# Antibody replacements against a Fusobacteriaceae nucleotidyltransferase domain

The site posed a mixed chemical problem: exposed hydrophobic side chains lay between a cluster of aspartates and a helix bearing lysine and arginine. A binder had to cover the nonpolar surface while accommodating both charges. The target was a nucleotidyltransferase domain-containing protein from Fusobacteriaceae, and the binder an antibody Fv. All structures and binding outcomes here were predicted by a model, not measured in an assay.

Target: MINLNKLEEAKNRLVKEFSPKKIYIFGSYAWGEPNEDSDLDIMVLTKDCKNKIIEMRRGIKALRGIGFPKDIIVESEMEFKKNSKIENRIESDILERGYLIYENTN

Starting design: VH: QVQLVQSGAEVKKPGSSVKVSCKASGYTFNRRTINWVRQAPGQGLEWIGQIKVSDDETNYNAKFQGRVTITVDKSTTTAYMELSSLRSEDTAVYFCAGGKYHLPGNHPRYWGQGTTVTVSS VL: DIQMTQSPSSLSASVGDRVTITCKASQDVGSILAWYQQKPGKAPKFLIYYGDILYWGVPDRFSGSGSGTDFTLTISSLQPEDFATYFCQQQKQLPLTFGQGTKLEIK

The two are predicted to dock like this:
């Protein structure tokens, strides 16, 4: 089970790794009933994301040893905005029901 | 936790059909891709096909095209695989397996317990 | 179709040994390669994905390496519970394909 200290640490590592525009939490931790085996589902929005597999591997590695199961999606803000307009995409769920935990206001 | 629970073993005659079910639990069913994979006795793993739950898009291994139908029932979070015109070489354990989201490299990570299908006269 | 070829087909080793299993793809799969462990009568268990990322709950004695066409699964200090068959699997393109398997027997 994740606590607020682990969530804050995960956020800080991802901010350092990606310098992201936004970070959302989604899935059971945002709109369900999480348990000990539930993944923390994380969406990281960057200015540019040229290779999603490479960026997702970076994200998973940045959280090595964090002590909870997780999944990470990395994509550009532009791709996220486009996909959030499509009803069958996870991005629309995230925009509607996700928890924004970080936003770059600079 | 994600669980995939499959229907029980089947004994079938050549020429008949089998329909195996795969009940999913643990959330986000509508964002999954469900794969079907089989394993003949003493053999390796063979991909049969998949379905994207969100839009019912199916993709079948050409070997099974025309004999297999994969479907989902979103209200019961259950996937089905039906294989017709059964032959003895279709004797195998049939698995459902899924990844979490419609992403590149979304390897099947959650596996059902398997359903043994025996085709004999 | 992308053919996946594993070596060796079988292997005997002792508890505590370092074991290496290889997987060769007939085409470049980038890093879109997973490893599974399967014990007799059981479903495959997900071990490693994206070539080298350890799945949650998998002991850290397991590791993966490689990209493109050549991949390796390593068990750094073999334990009795590691007796199993190991498969690689590519998801770069459909149809999804598996290696033929490597049976690991503990002496």
């Amino acid at each position: 089970m994740i606590n607020l200290n682990k969530l804050e640490e995960a956020k800080n590592r991802l901010v350092k790794e990606f310098s992201p525009k936004k970070i959302y939490i989604f899935g059971s931790y945002a709109w369900g009933e999480p348990n000990e085996d539930s993944d923390l589902d994380i969406m990281v929005l960057t200015k540019d994301c040229k290779n999603k597999i490479i960026e997702m591997r970076r994200g998973i590695k940045a959280l090595r040893g964090i002590g909870f199961p997780k999944d990470i999606i990395v994509e550009s803000e532009m791709e996220f905005k486009k996909n959030s307009k499509i009803e069958n995409r996870i991005e629309s769920d995230i925009l509607e029901r996700g928890y924004l935990i970080y936003e770059n206001t600079n | 936790q994600v669980q995939l629970v499959q229907s029980g073993a089947e004994v079938k005659k050549p020429g008949s059909s089998v329909k195996v079910s795969c009940k999913a639990s643990g959330y986000t069913f509508n964002r999954r891709t469900i794969n079907w994979v089989r394993q003949a006795p003493g053999q390796g793993l063979e991909w049969i096909g998949q379905i994207k739950v969100s839009d019912d898009e199916t993709n079948y291994n050409a070997k099974f095209q025309g004999r297999v139908t994969i479907t989902v029932d979103k209200s019961t979070t259950t996937a089905y695989m039906e294989l017709s015109s059964l032959r003895s070489e279709d004797t195998a354990v049939y698995f459902c397996a899924g990844g979490k989201y419609h992403l590149p490299g979304n390897h099947p990570r959650y596996w059902g317990q398997g359903t043994t299908v025996t085709v004999s006269s | 179709d992308i053919q996946m070829t594993q070596s060796p087909s079988s292997l005997s080793a002792s508890v505590g040994d370092r074991v290496t299993i290889t997987c060769k793809a007939s085409q470049d799969v980038g890093s879109i390669l997973a490893w599974y462990q399967q014990k007799p009568g059981k479903a495959p268990k997900f071990l490693i994905y994206y070539g080298d990322i350890l799945y949650w709950g998998v002991p850290d004695r397991f590791s993966g390496s490689g990209s493109g066409t050549d991949f390796t699964l390593t068990i750094s200090s073999l334990q009795p519970e590691d007796f199993a068959t190991y498969f690689c699997q590519q998801q770069k393109q459909l149809p999804l394909t598996f290696g033929q398997g490597t049976k690991l027997e503990i002496k």

H: and L: mark the binder's heavy and light chains, each numbered sequentially; unprefixed residues belong to the target. Each trial modified the reference, the best design so far.

## Trial 1: H:T28S, L:G51A, L:I53V, L:K92L

Of the four residues replaced, only L:Ile53 held steady contacts, with Ile60 and Lys61. With these replacements, the binder likely ranked below the reference. L:Val53 kept both partners, but L:Tyr49 and L:Tyr50 lost Ile60, and H:Gln1 lost Asp37. Thinner coverage of Ile60 may have mattered, though no single replacement could be blamed.

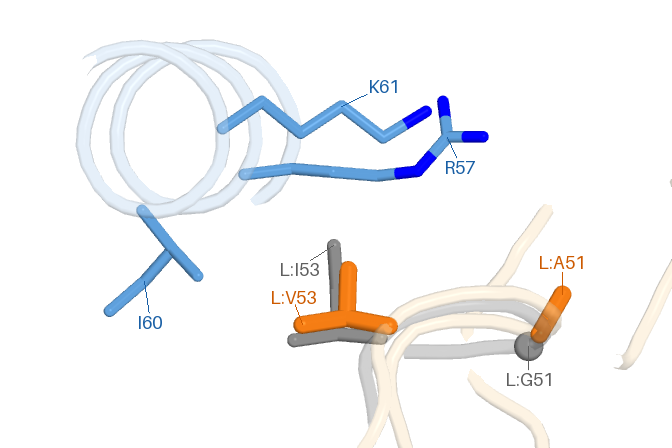
L:I53V and L:G51A near Arg57, Ile60 and Lys61, with old side chains gray, new ones orange and target residues blue. Dashes in these pictures mark polar contacts in a single prediction; a bond that most other predictions lack is treated as absent in the text.

## Trial 2: H:R109H

H:Arg109, in CDR-H3, formed a salt bridge with Asp71. Binding-wise, the variant was predicted to be severely impaired. The model could not place it confidently. Histidine, shorter and mostly neutral, probably could not sustain the ion pair.

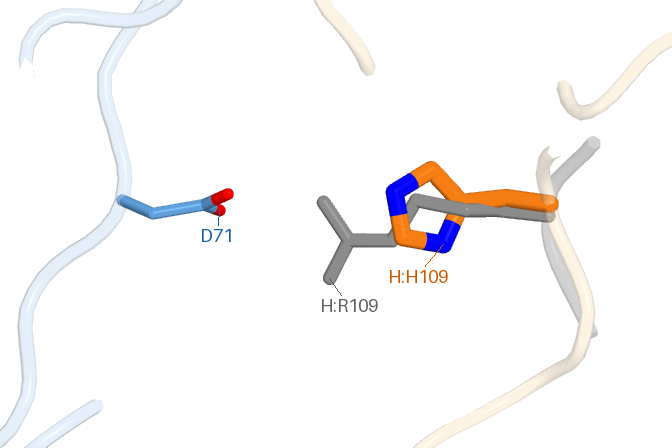
H:R109H beside Asp71.

## Trial 3: H:S54H, H:Y101G, H:R109K, L:I53T

H:Ser54 touched Asn88, while H:Tyr101 packed against Phe26 and Ile90 and hydrogen-bonded to Asp41. H:Arg109 paired with Asp71, and L:Ile53 met Ile60 and Lys61. The computed binding verdict was much worse. No reliable pose emerged, leaving the cause unresolved among four altered contact points.

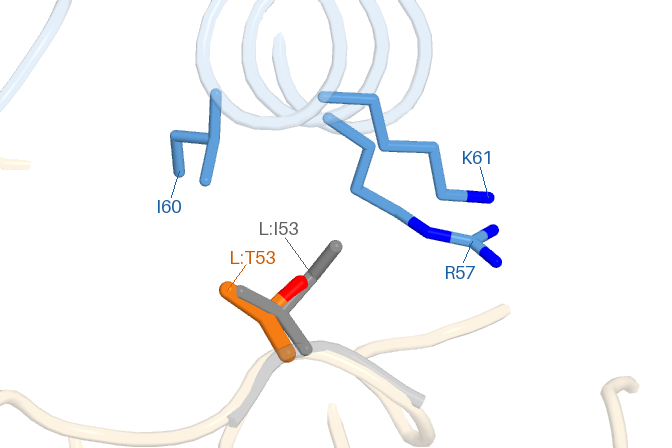
L:I53T near Arg57, Ile60 and Lys61.

## Trial 4: L:Y49M

The framework residue L:Tyr49 rested against Ile60. For L:Y49M, the model expected binding to fall. Methionine made no lasting contact, and H:Tyr101 lost all three partners, although H:His102 gained Phe26 and H:Tyr27 gained Trp31. A flexible chain seemed a poor substitute for the ring's broad face.

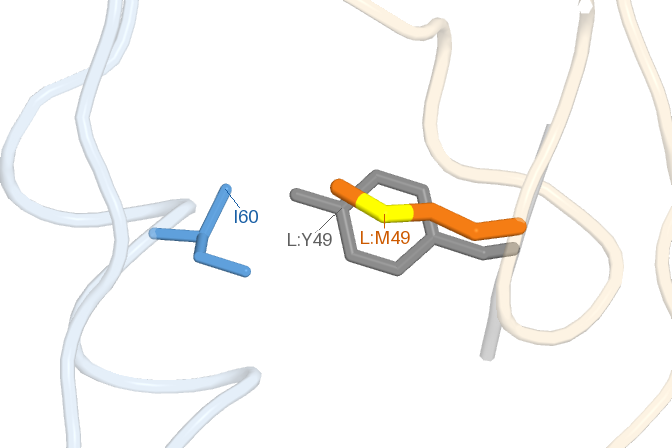
L:Y49M beside Ile60.

## Trial 5: L:S31L

L:Ser31, in CDR-L1, only grazed Arg57. With L:S31L, the binder likely ranked above the reference. Leucine packed against Ile53 and Arg57, and L:Ile53 also reached Arg57. The larger side chain probably covered nonpolar helix surface, including the arginine's aliphatic stem. This variant became the reference.

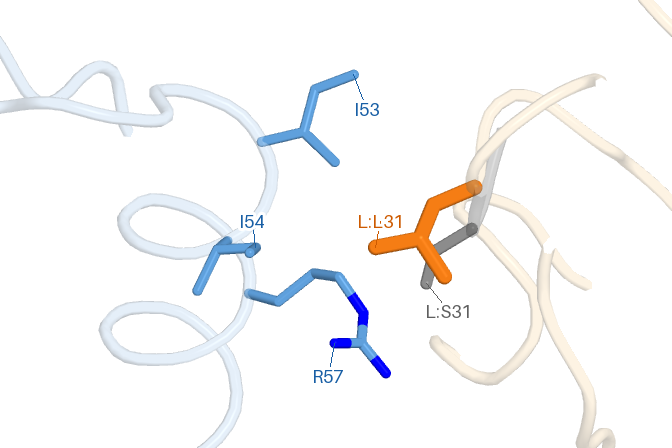
L:S31L near Ile53, Ile54 and Arg57.

## Trial 6: H:L103F, H:R109L, H:Y110F, L:D52T

H:Leu103 lay against Met56 and Ile73, and H:Tyr110 brushed Asp39. H:Arg109 paired with Asp71, and L:Asp52 with Arg57 and Lys61. Predicted binding was heavily impaired, and the pose was uncertain. Removing salt bridges on both chains was a plausible cause, but the phenylalanines could also have contributed.

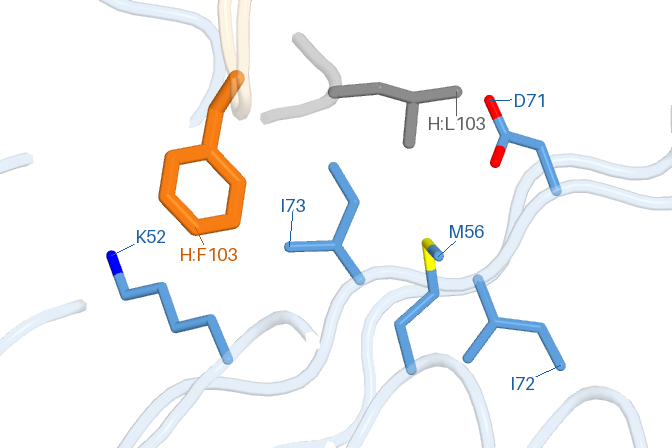
H:L103F among Lys52, Met56, Asp71, Ile72 and Ile73.

## Trial 7: H:S54I

In the current reference, H:Ser54 of CDR-H2 had no steady partner. The modelled binding verdict for H:S54I was an improvement. Isoleucine packed against Asn88, whose backbone gained a hydrogen bond from H:Tyr101. Meanwhile, H:Arg31 stopped packing on Asn88 and H:Tyr101 left Ile90. Added bulk probably fitted this target loop more closely, and the replacement was carried forward.

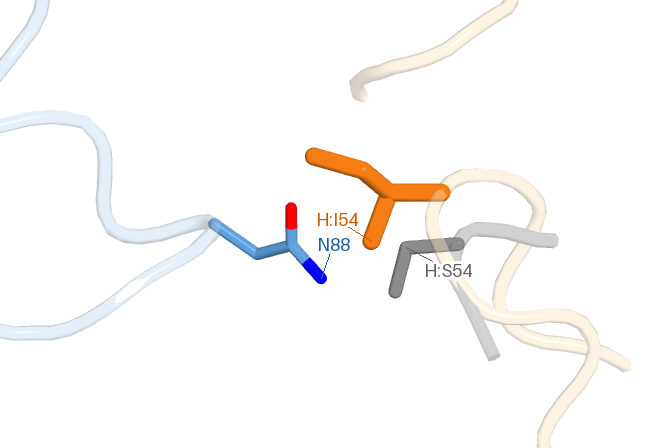
H:S54I beside Asn88.

## Trial 8: H:R109Y

H:Arg109 still supplied its salt bridge to Asp71. For H:R109Y, the model expected weaker binding. Tyrosine scarcely reached the aspartate, while H:His102 gained Ile73. As with histidine, the missing positive charge was the likely cost.

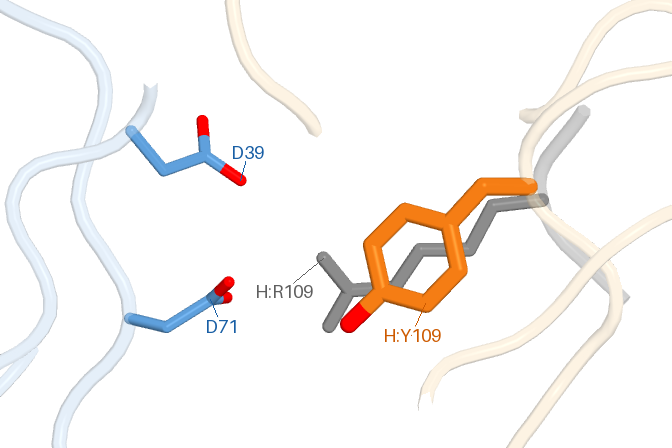
H:R109Y near Asp39 and Asp71.

## Trial 9: H:Y101Q, H:R109L, L:Y50I, L:D52F

H:Tyr101 bonded to the Asn88 backbone, and H:Arg109 and L:Asp52 held their salt bridges. L:Tyr50 covered Ile53, Met56 and Arg57, with a backbone hydrogen bond to Arg57. With these replacements, the binder likely ranked far below the reference. No dependable pose was found, perhaps because charge pairing and aromatic packing were removed together.

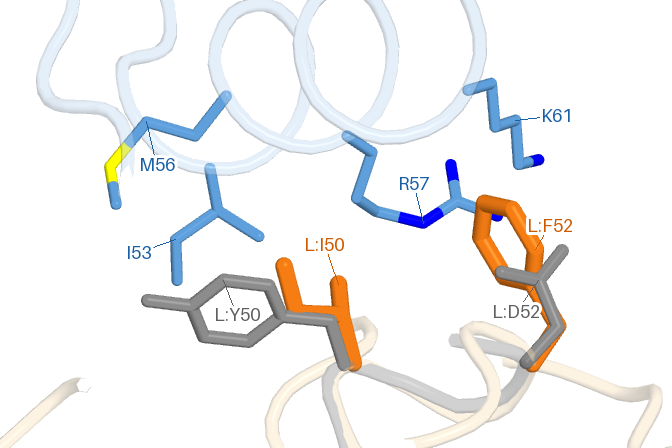
L:Y50I and L:D52F, overlaid on the reference pose, near Ile53, Met56, Arg57 and Lys61.

## Trial 10: L:I32L

L:Ile32, in CDR-L1, contacted the target's Ile53. Binding-wise, the variant was predicted to be essentially unchanged. Leucine kept that contact, although H:Tyr27 lost Ser28. Either aliphatic shape apparently served, and the reference stayed.

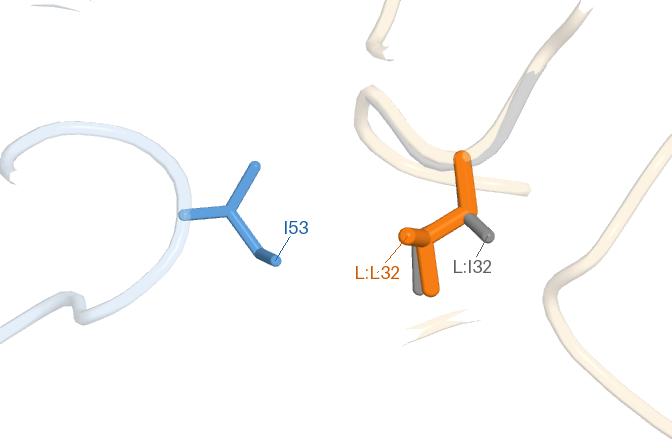
L:I32L beside Ile53.

## Trial 11: H:Y27F, H:R109Y, L:Y50I, L:D52H

H:Tyr27 touched Ser28 and Gly32 and bonded to the Glu33 backbone. H:Arg109 held Asp71, while L:Tyr50 and L:Asp52 gripped the helix around Arg57. The predicted binding verdict was far worse, with no trustworthy pose. H:R109Y alone had been milder, suggesting that the other replacements added damage.

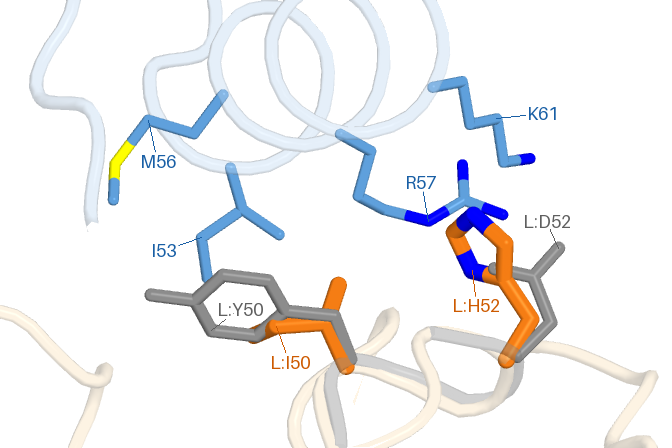
L:Y50I and L:D52H, overlaid on the reference pose, near Ile53, Met56, Arg57 and Lys61.

## Trial 12: H:L103A

H:Leu103, in CDR-H3, now packed against Asp71 and Ile73. For H:L103A, the model expected binding to drop. Alanine merely skimmed Met56, and the H:Tyr101 bond to Asn88 was among the other losses, although L:Tyr50 regained Ile60. A methyl group was probably too small to cover Ile73.

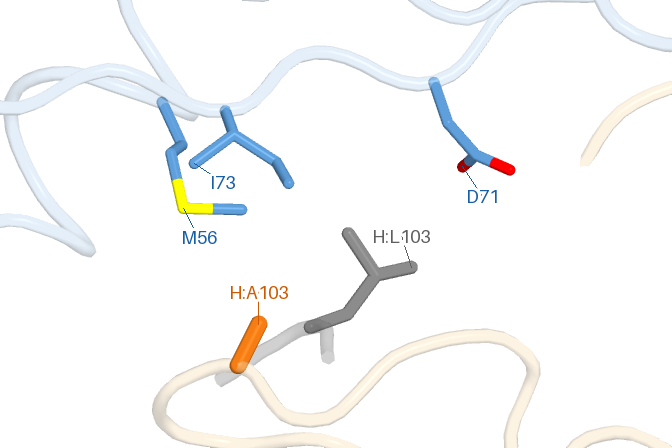
H:L103A near Met56, Asp71 and Ile73.

## Trial 13: H:R31H, H:L103T, H:Y110H, L:L31F

H:Arg31 bonded to the Asn88 backbone, touched Ile90 and paired with Asp93. H:Leu103 met Asp71 and Ile73, H:Tyr110 grazed Asp39, and L:Leu31 covered Ile53 and Arg57. With these replacements, the binder likely ranked below the reference. H:His31 kept only Ile90 and L:Phe31 only Arg57; H:Thr103 made glancing contacts and H:His110 no steady ones. The lost salt bridge and reduced packing could both have contributed.

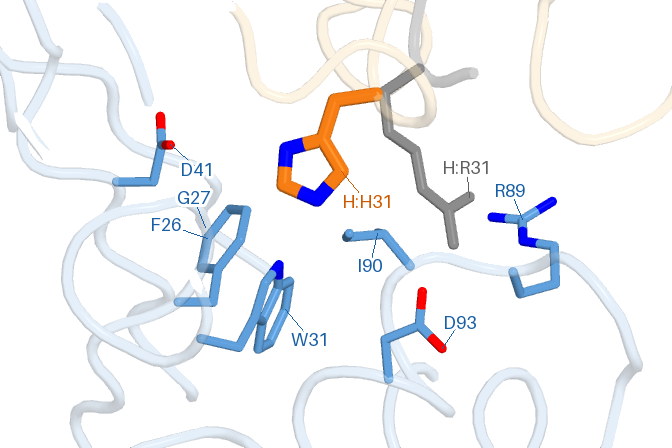
H:R31H with Phe26, Gly27, Trp31, Asp41, Arg89, Ile90 and Asp93.

## Trial 14: H:R109K

This replacement kept the charge with which H:Arg109 engaged Asp71. Binding-wise, the variant was predicted to be impaired. Lysine bridged both Asp39 and Asp71, so the contacts did not readily explain the result. The geometry of arginine's planar guanidinium may have mattered alongside its charge.

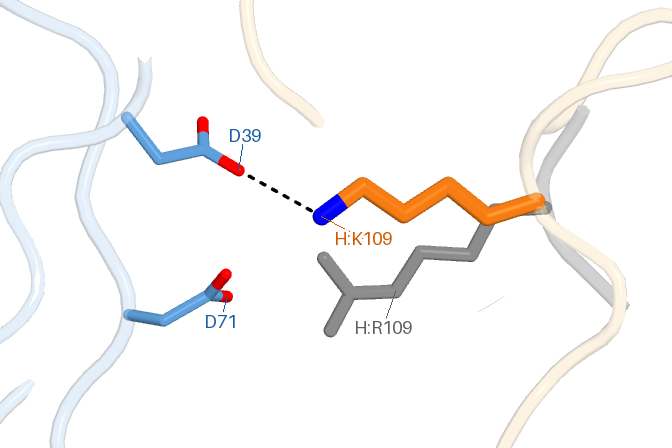
H:R109K near Asp39 and Asp71.

## Trial 15: L:Y49K

L:Tyr49 again started against Ile60. The computed binding verdict for L:Y49K was worse. Lysine paired with Asp71 instead, H:Arg109 added Asp39, and H:Tyr27 lost Ser28 and Gly32. New salt bridges apparently did not compensate for the ring's packing, which methionine had also forfeited.

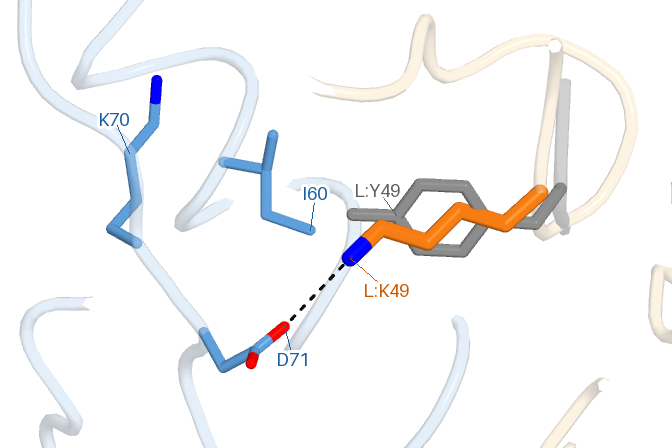
L:Y49K near Ile60, Lys70 and Asp71.

## Trial 16: H:P104Q

H:Pro104, in CDR-H3, nestled against Lys52, Ile53 and Met56. For H:P104Q, the model expected binding to fall. Glutamine retained only Ile53, and H:Tyr101 lost its Asn88 bond. Proline probably offered both a compact nonpolar surface and a restraint on the loop.

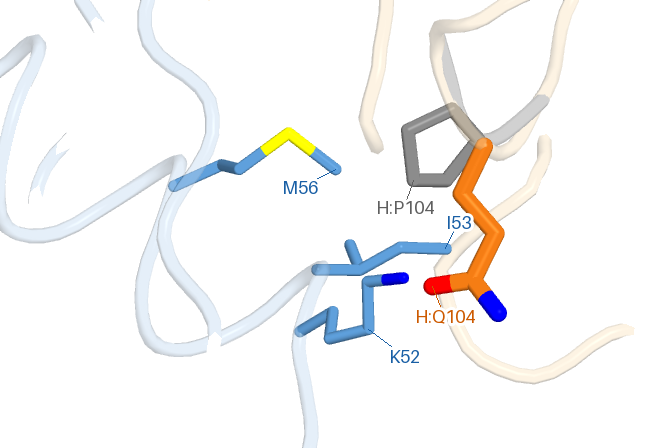
H:P104Q near Lys52, Ile53 and Met56.

## Trial 17: H:Y101L, H:L103S, L:L31P, L:W56F

H:Tyr101 bonded to Asn88, H:Leu103 met Asp71 and Ile73, and L:Leu31 covered Ile53 and Arg57. L:Trp56 lay on Gly67, Phe68 and Pro69. With these replacements, the binder likely ranked far below the reference. L:Phe56 preserved its loop contacts, but the other three new residues made faint contact at most, and H:Pro104 lost all its partners. Widespread loss of packing was the probable cause.

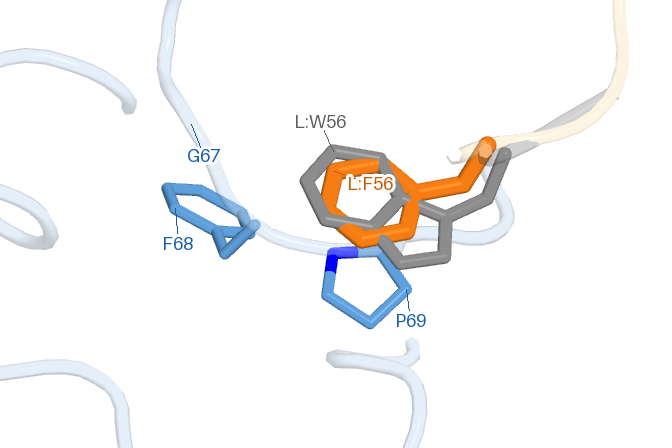
L:W56F against Gly67, Phe68 and Pro69.

## Trial 18: H:R32L, H:Y101G, H:H102Y, H:P108L

H:Tyr101 bonded to the Asn88 backbone, and H:His102 touched Phe26 and Ile90. H:Arg32 and H:Pro108 had no steady partners. Binding-wise, the variant was predicted to be improved, and it became the reference. H:Tyr102 spanned Phe26, Ile73 and Ile90, while H:Leu103 lost Asp71 and the other new residues made no lasting contact. The larger ring may have filled this hydrophobic patch, with glycine freeing the loop, but no replacement was tested alone.

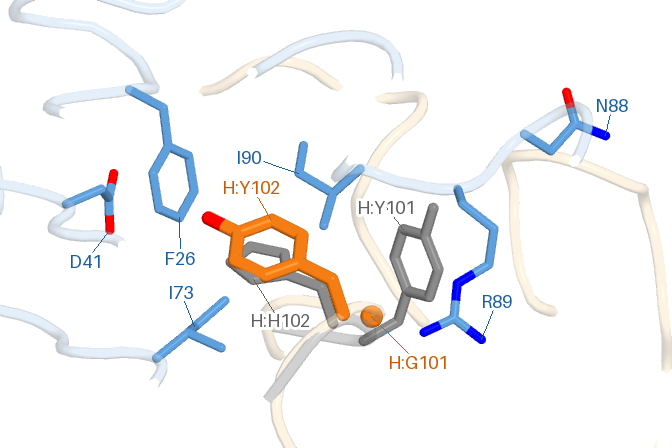
H:H102Y and H:Y101G with Phe26, Asp41, Ile73, Asn88, Arg89 and Ile90.

## The final design

The best design came from trial 18 and combined L:S31L, H:S54I, H:R32L, H:Y101G, H:H102Y and H:P108L. It was predicted to bind far better than the start, with a confidently modelled interface.

Final design: VH: QVQLVQSGAEVKKPGSSVKVSCKASGYTFNRLTINWVRQAPGQGLEWIGQIKVIDDETNYNAKFQGRVTITVDKSTTTAYMELSSLRSEDTAVYFCAGGKGYLPGNHLRYWGQGTTVTVSS VL: DIQMTQSPSSLSASVGDRVTITCKASQDVGLILAWYQQKPGKAPKFLIYYGDILYWGVPDRFSGSGSGTDFTLTISSLQPEDFATYFCQQQKQLPLTFGQGTKLEIK

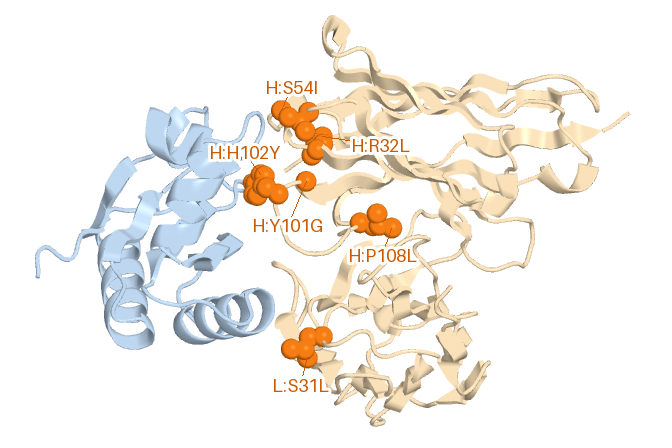
The final complex, with the target pale blue, the binder pale orange and side chains differing from the start as orange spheres.

## What this target wants from a binder

The predictions favored positive charge facing the aspartates, especially H:Arg109 at Asp71, where histidine, tyrosine and even lysine fared worse. H:Lys100 bridged Asp39, Asp41 and Asp71 but was never varied. H:Arg31 at Asp93 and the acidic L:Asp52 at Arg57 and Lys61 completed the charge pairing, though both were replaced only in groups.

Around those charges, the model favored close nonpolar packing: L:Leu31 on Ile53 and Arg57, H:Ile54 on Asn88, H:Leu103 on Ile73, H:Pro104 against the helix and L:Tyr49 on Ile60. Isoleucine or leucine served at L:32. With less direct evidence, aromatic rings suited H:102 at Phe26, Ile73 and Ile90, L:50 on the helix, and L:56 on the Gly67–Pro69 loop.

The predictions argued against shrinking H:Leu103, making H:Pro104 polar, trading the L:Tyr49 ring for a salt bridge, or stripping charge pairs from both chains at once.